# Side-chain swaps in a minibinder against a Pseudomonas AprI/Inh protein

The target was an AprI/Inh family metalloprotease inhibitor from Pseudomonas.

Target sequence: MARSLLLAEPSQLAGHWQAVLSGPQEPAQTPPSSICLVELRADQTLVGQTACLGQWLGDEPVHWFTEPDGLSLIGKQNSRIHLQRREEQHYQVTLKSGRVVTLERSPPQTIP

Starting minibinder: SSPRFRYFMPVFEEIAREVERIAREFGYEDVEAELEENRGGMLYVVVRVGDEEFANIVDTEDRREFKREVLRNFREFMRRQQ

Backbone model:
């Protein structure tokens, strides 16, 4: 009950996510030209299209962890990248270039 | 603080001194190191140097192995800043 009022547990965020890169001028109006699909694992690793996300961030993320105000990624080259919580299951970072990376929850896919 | 945090704190203090020395070799005098623990019990070393942040998760029980890993990774991280 009180977990949603404090810090999200890793098990609450584990699952399938999509990362979207937006441009600096009109990110909400720019159609997603690049989407990276990743899975946040409960053991706090990342799998999926992590190299795709790494091209945007400058370091391929391999670990993640929750913080009171967001989510941090740790890359293969040991860079720490913080994404700020904007809404439940919606995290965002503005890169030094001015581009914006948005990480948001996606539903699990069913494979026939 | 957790027992695991206390177990790693002495080796972290050694790491903190060594990362300052390494950063100086690369021309950085202002370096801040911290040992952090998140809500899931994950420990990690964070080092702020210049405008960059380095992080290394504690992924072994062996404190000597961890120290070697962090210092090797930090030296490589600093080399990439050149």
């Amino acid at each position: 009950m009180a977990r949603s009022l404090l810090l999200a547990e890793p098990s609450q965020l584990a699952g399938h996510w999509q990362a979207v890169l937006s441009g600096p001028q009109e990110p909400a109006q720019t159609p997603p030209s690049s989407i990276c699909l990743v899975e946040l694992r409960a053991d706090q690793t990342l799998v999926g299209q992590t190299a795709c996300l790494g091209q945007w961030l400058g370091d391929e993320p391999v670990h993640w962890f929750t913080e009171p105000d967001g989510l941090s990624l740790i890359g293969k080259q040991n860079s720490r990248i913080h994404l700020q919580r904007r809404e439940e299951q919606h995290y965002q970072v503005t890169l030094k270039s001015g581009r914006v990376v948005t990480l948001e929850r996606s539903p699990p896919q069913t494979i026939p | 603080s957790s027992p695991r945090f206390r177990y790693f704190m002495p080796v972290f203090e050694e790491i903190a001194r060594e990362v300052e020395r390494i950063a100086r070799e690369f021309g950085y005098e202002d370096v801040e190191a911290e040992l952090e623990e998140n809500r899931g019990g994950m420990l990690y070393v964070v080092v702020r140097v210049g405008d960059e942040e380095f992080a290394n998760i504690v992924d072994t029980e062996d404190r000597r192995e961890f120290k070697r890993e962090v210092l090797r990774n930090f030296r490589e991280f600093m080399r990439r800043q050149q």

Every structure and effect on binding described here was computed, and none was measured.

## The binder's second and third strands

Our calculations indicated that V46F strongly disfavored complex formation relative to the starting design, the first baseline. Val46, on the binder's second strand, had only grazed target Arg80, and the mutant could not be placed reliably on the target. The ring may have lacked room among its neighbors as they stood.

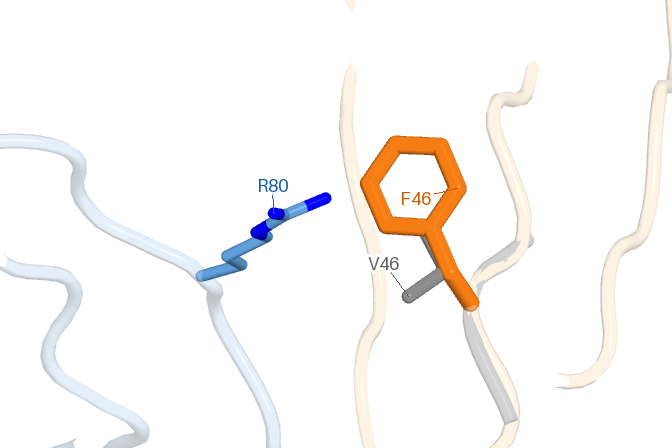
V46F overlaid on the earlier pose near target Arg80, with the old side chain gray, the new one orange and target residues blue. The close-ups each come from a single predicted structure, whose polar contacts are dashed; the description keeps to bonds found in a majority of the models.

The model said F54Y/I57F greatly weakened the interface. On the third strand, binder Phe54 had rested against target Asn78, and Ile57 against target His63 and Ile74. Both swaps added bulk, but with no trustworthy pose and two changes at once, neither could be singled out.

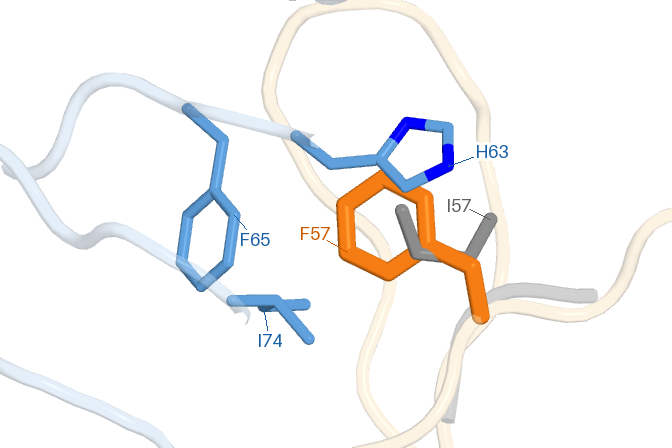
I57F overlaid on the earlier pose, with target His63, Phe65 and Ile74.

## The loop and the contacts around target Asn78

Predicted binding after R39L/N73K was about the same, so the baseline stayed. In the binder's loop, Arg39 had leaned on target Leu7, and leucine reached both Leu7 and Ala8. On the second helix, Lys73 touched target Asn78 just as Asn73 had, leaving the interface much as before.

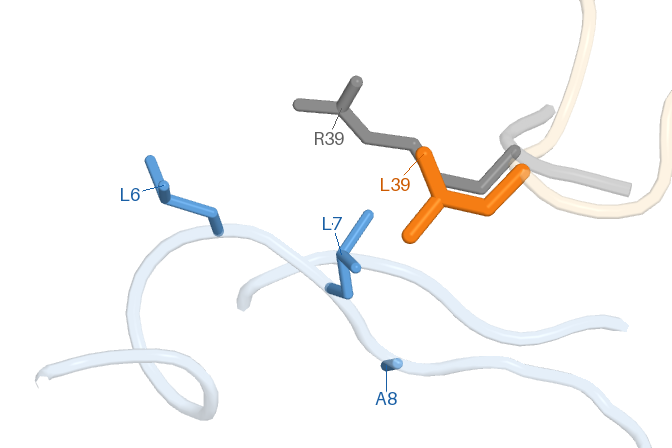
R39L beside target Leu6, Leu7 and Ala8.

Versus the baseline, N38L/N73G was predicted to bind worse. Binder Asn38, on the first strand, had skimmed target Phe65 and Thr66, whereas leucine settled against Phe65. Gly73 lost steady contact with target Asn78, and the binder's own Arg80 gained a hydrogen bond to target Gln77. Either swap could have been responsible.

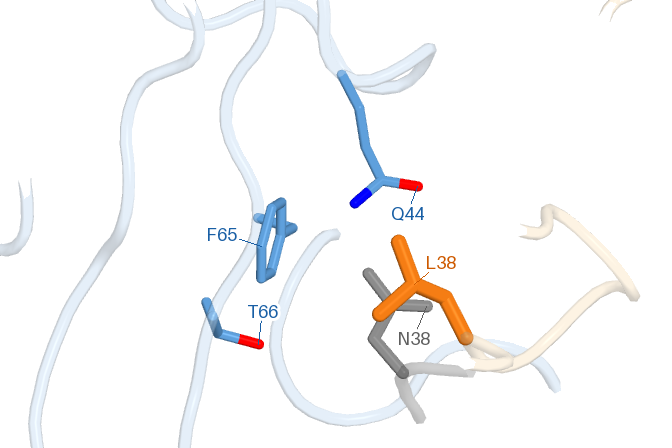
N38L with target Gln44, Phe65 and Thr66.

For A55I, the predicted call was reduced binding. Binder Ala55, on the third strand, sat against target Ile74 and hydrogen-bonded through its backbone to target Asn78. Isoleucine kept those contacts and added target Phe65 and Arg80, but binder Phe77 came off Asn78. The larger side chain may have wedged apart a close fit.

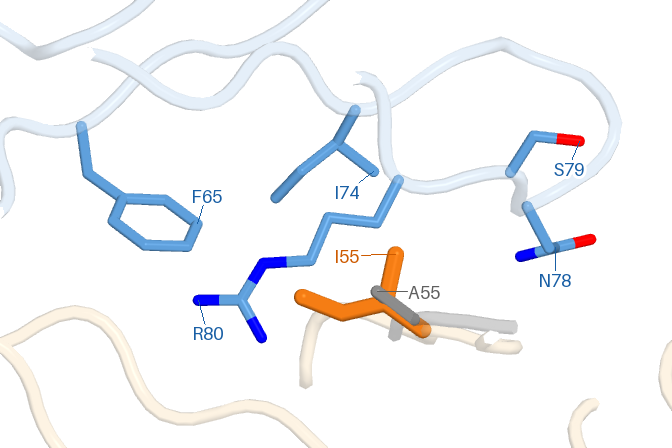
A55I among target Phe65, Ile74, Asn78, Ser79 and Arg80.

Our calculations indicated that R39G favored complex formation, and it became the baseline. Where arginine had lain against target Leu7, glycine only brushed Leu7, Glu9, Pro10 and Thr66. Such light contacts hardly explained the gain. Glycine allows backbone angles that other residues resist, so the loop may have settled more comfortably.

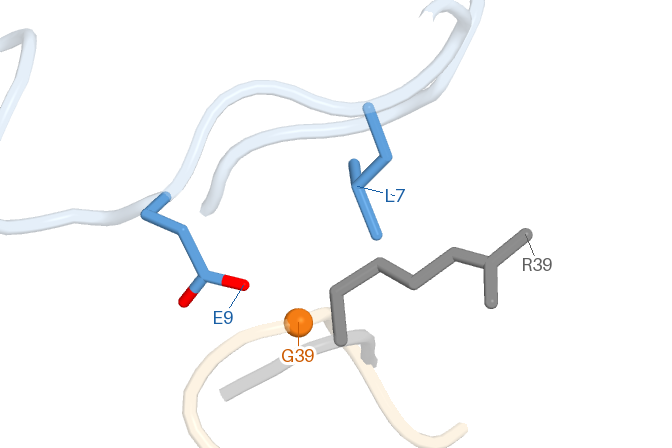
R39G near target Leu7 and Glu9.

The model said E52I left the interface about as strong as before. Binder Glu52, on the third strand, had formed a salt bridge with target Lys96, while isoleucine found no lasting partner. That charge pair apparently contributed little, and the swap was not kept.

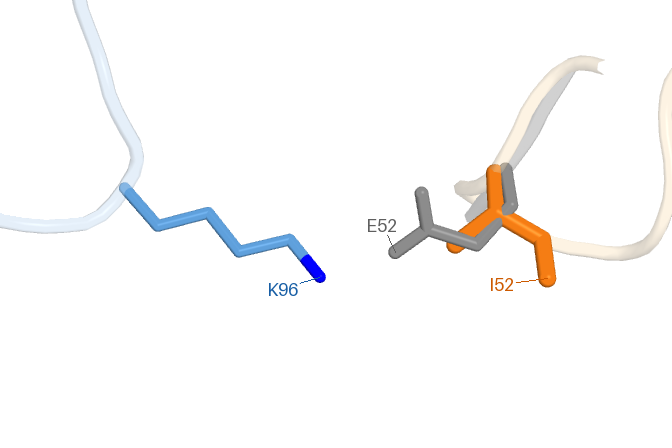
E52I and target Lys96.

Predicted binding after N73R was much weaker. Arginine still touched target Asn78, but binder Phe77 lost target Asn78 and Ser79, and binder Asn38 lost its hydrogen bond to target Gln44. A salt bridge gained between binder Glu36 and target Arg80 did not compensate. Since lysine had been tolerated alongside R39L, arginine's broad tip seemed a likelier problem than charge alone.

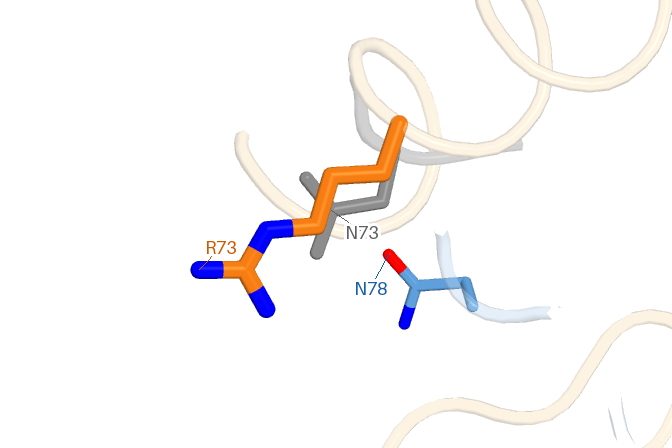
N73R next to target Asn78.

Versus the baseline, A55L was predicted to bind far worse. Ala55 by now touched target Ile74 and Arg80. Leucine kept both, preserved the backbone bonds to target Asn78 and added target Phe65, which binder Asn38 also picked up. As with isoleucine, extra contacts came with a poorer result, suggesting that this spot suited a small side chain.

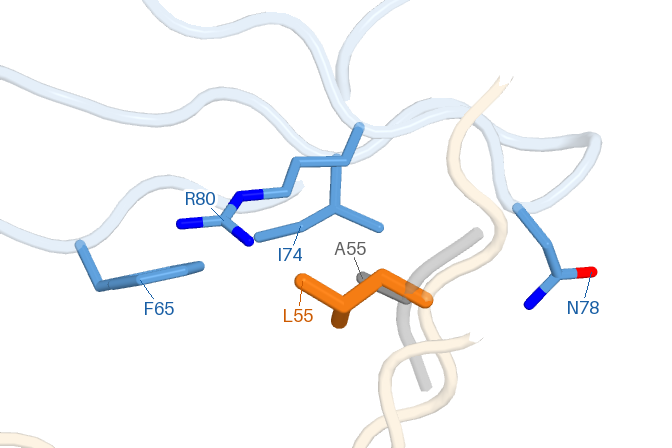
A55L among target Phe65, Ile74, Asn78 and Arg80.

## The face over target Phe65

The predicted call on N38D was enhanced binding, and it was carried forward with R39G. Aspartate retained the hydrogen bond from binder Asn38 to target Gln44 and also nestled against target Phe65 and Thr66. The two side chains are nearly the same size, so the carboxylate, a strong hydrogen-bond acceptor, may simply have suited the nearby polar groups better.

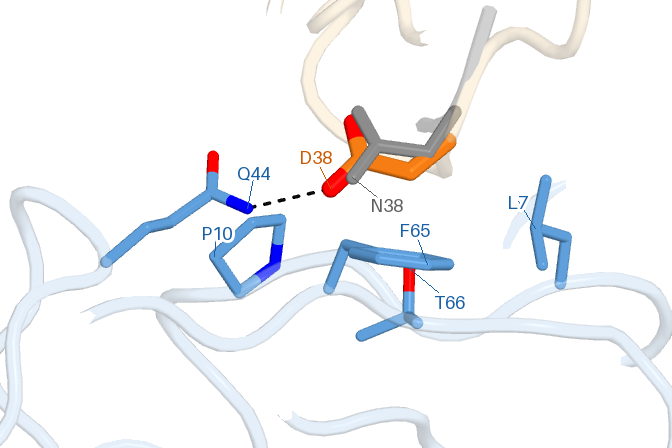
N38D with target Leu7, Pro10, Gln44, Phe65 and Thr66.

Our calculations indicated that Y44A/V46F favored complex formation, and the pair joined the baseline. Binder Ala44 still touched target Phe65, as tyrosine had, while Phe46 spanned target Phe65 and Arg80, where valine had reached only Arg80. Binder Glu36 and Met42 also closed onto Phe65, and Asp38 gained a hydrogen bond to the backbone of target Thr66.

V46F alone had fared very badly in the starting design. Positions 44 and 46 point the same way from the strand, so removing the tyrosine ring plausibly made room for the phenylalanine. That remained an inference, because Y44A was never tried alone and positions 38 and 39 had also changed in between.

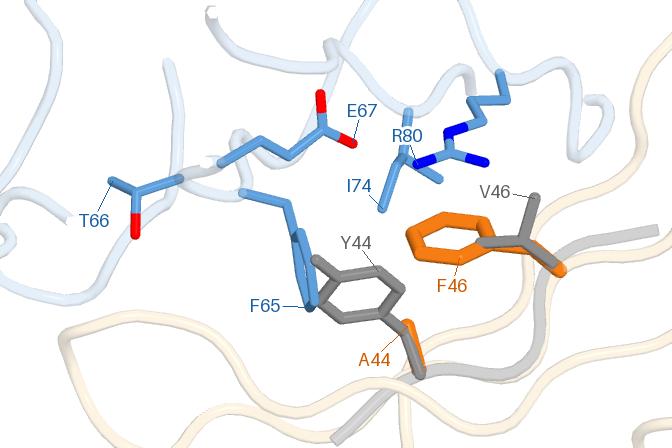
Y44A/V46F with target Phe65, Thr66, Glu67, Ile74 and Arg80.

The model said A44I/F77L severely weakened the interface. Binder Ala44 had touched target Phe65 and binder Phe77 had lain against target Asn78, but the mutant gave no dependable pose. Isoleucine may have crowded Phe46, or leucine may have been a poor substitute for the helix's ring; the two effects could not be separated.

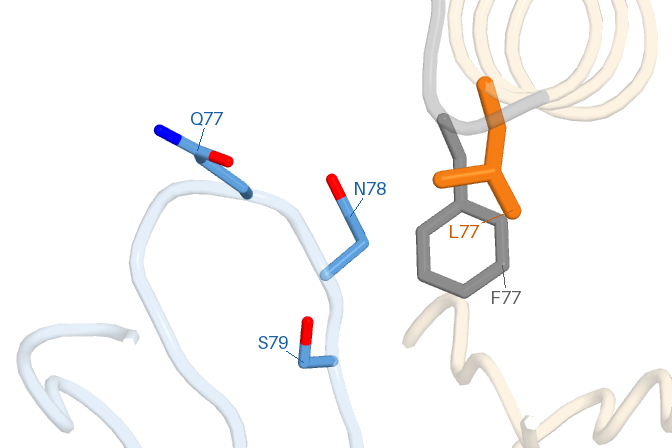
F77L near target Gln77, Asn78 and Ser79.

## Along the edges of the sheet

Predicted binding after E52K was essentially unchanged, and the baseline stood. Reversing the charge broke the salt bridge to target Lys96, but neighboring binder Asp51 took it over. Together with E52I, this suggested that position 52 was permissive.

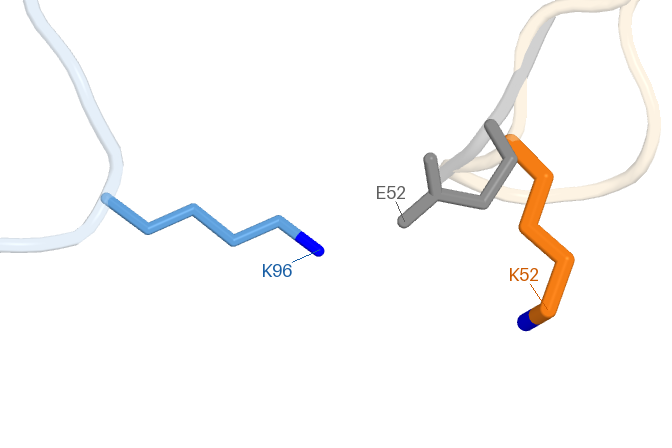
E52K and target Lys96.

Versus the baseline, F54N was predicted to bind about equally well and was not adopted. The ring of binder Phe54 had rested on target Asn78, whereas asparagine hydrogen-bonded to that residue's backbone. A polar contact apparently served as well as a nonpolar one.

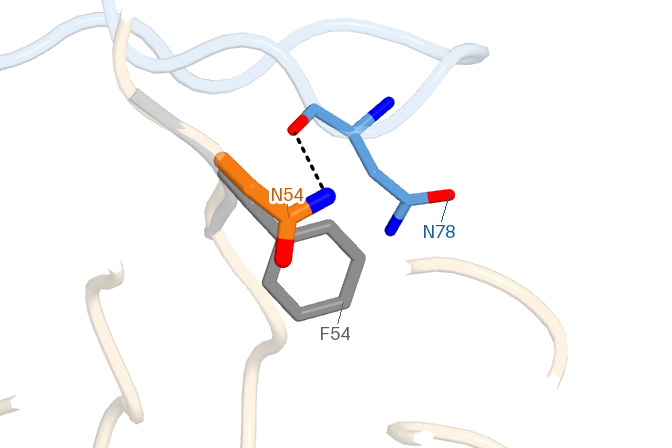
F54N beside target Asn78.

For E53N, the predicted call was no real effect, so binder Glu53 stayed. Asparagine gave up the salt bridge to target Arg80 but still lay against it and kept their backbone-to-backbone hydrogen bond. The strand pairing probably mattered more than the charge.

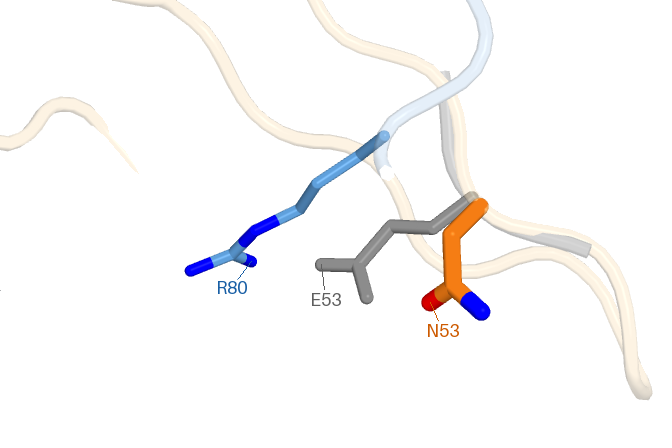
E53N beside target Arg80.

Our calculations indicated that E37L was neutral toward complex formation, and it too was left out. Glutamate and leucine at this first-strand position both made only glancing contact with target Leu7 and Phe65, so the added hydrophobicity had little to act on.

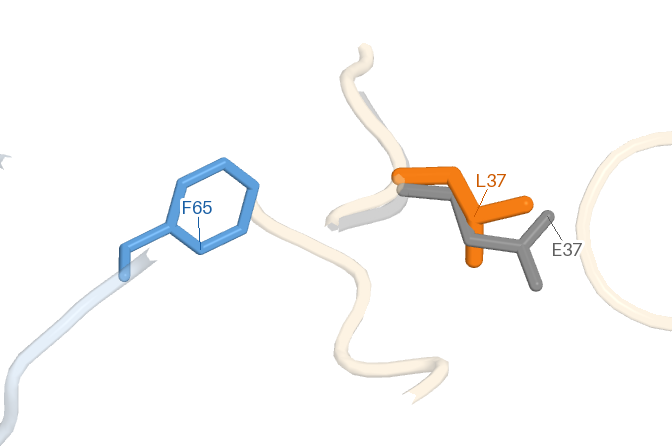
E37L near target Phe65.

## The whole interface

The best design overall carried N38D/R39G/Y44A/V46F. It was predicted to bind far better than the starting design, with a confidently modelled interface.

Final minibinder: SSPRFRYFMPVFEEIAREVERIAREFGYEDVEAELEEDGGGMLAVFVRVGDEEFANIVDTEDRREFKREVLRNFREFMRRQQ

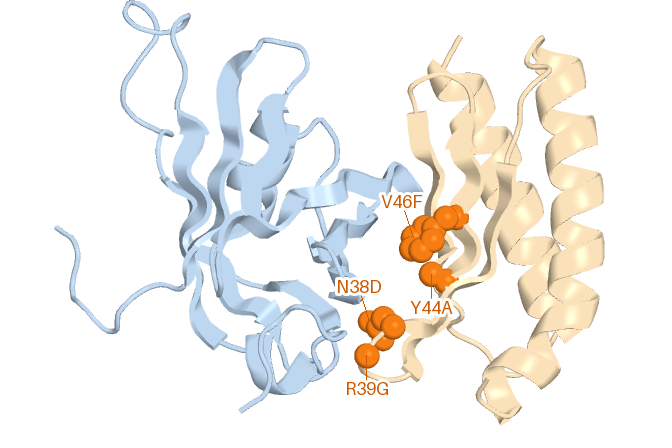
The final complex, with the target pale blue, the binder pale orange and the side chains changed from the start as orange spheres.

The predictions favored a binder that surrounded target Phe65, here with Glu36, Asp38, Met42, Ala44 and Phe46. An aromatic ring at binder position 46 worked alongside a small residue at 44. Next to that cluster, the preferred residues were aspartate at 38, hydrogen-bonding to target Gln44 and Thr66, and glycine at 39, whose backbone also bonded to Thr66 in the final model.

The other anchor was the binder's third strand, paired through the backbones of residues 53 and 55 with target Arg80 and Asn78. Alanine was favored at 55. Binder Ile57 lay against target His63, and Asn56, Asn73 and Phe77 gathered around target Asn78, though among these only position 73 was changed on its own. Positions 37, 52, 53 and 54 each accepted different chemistry, and the salt bridges from 52 and 53 looked individually dispensable.

The predictions argued against leucine or isoleucine at 55, arginine at 73, and phenylalanine at 46 in the original Tyr44 setting. The pairs F54Y/I57F, N38L/N73G and A44I/F77L were also disfavored. Added bulk appeared to help only where a neighbor made room for it.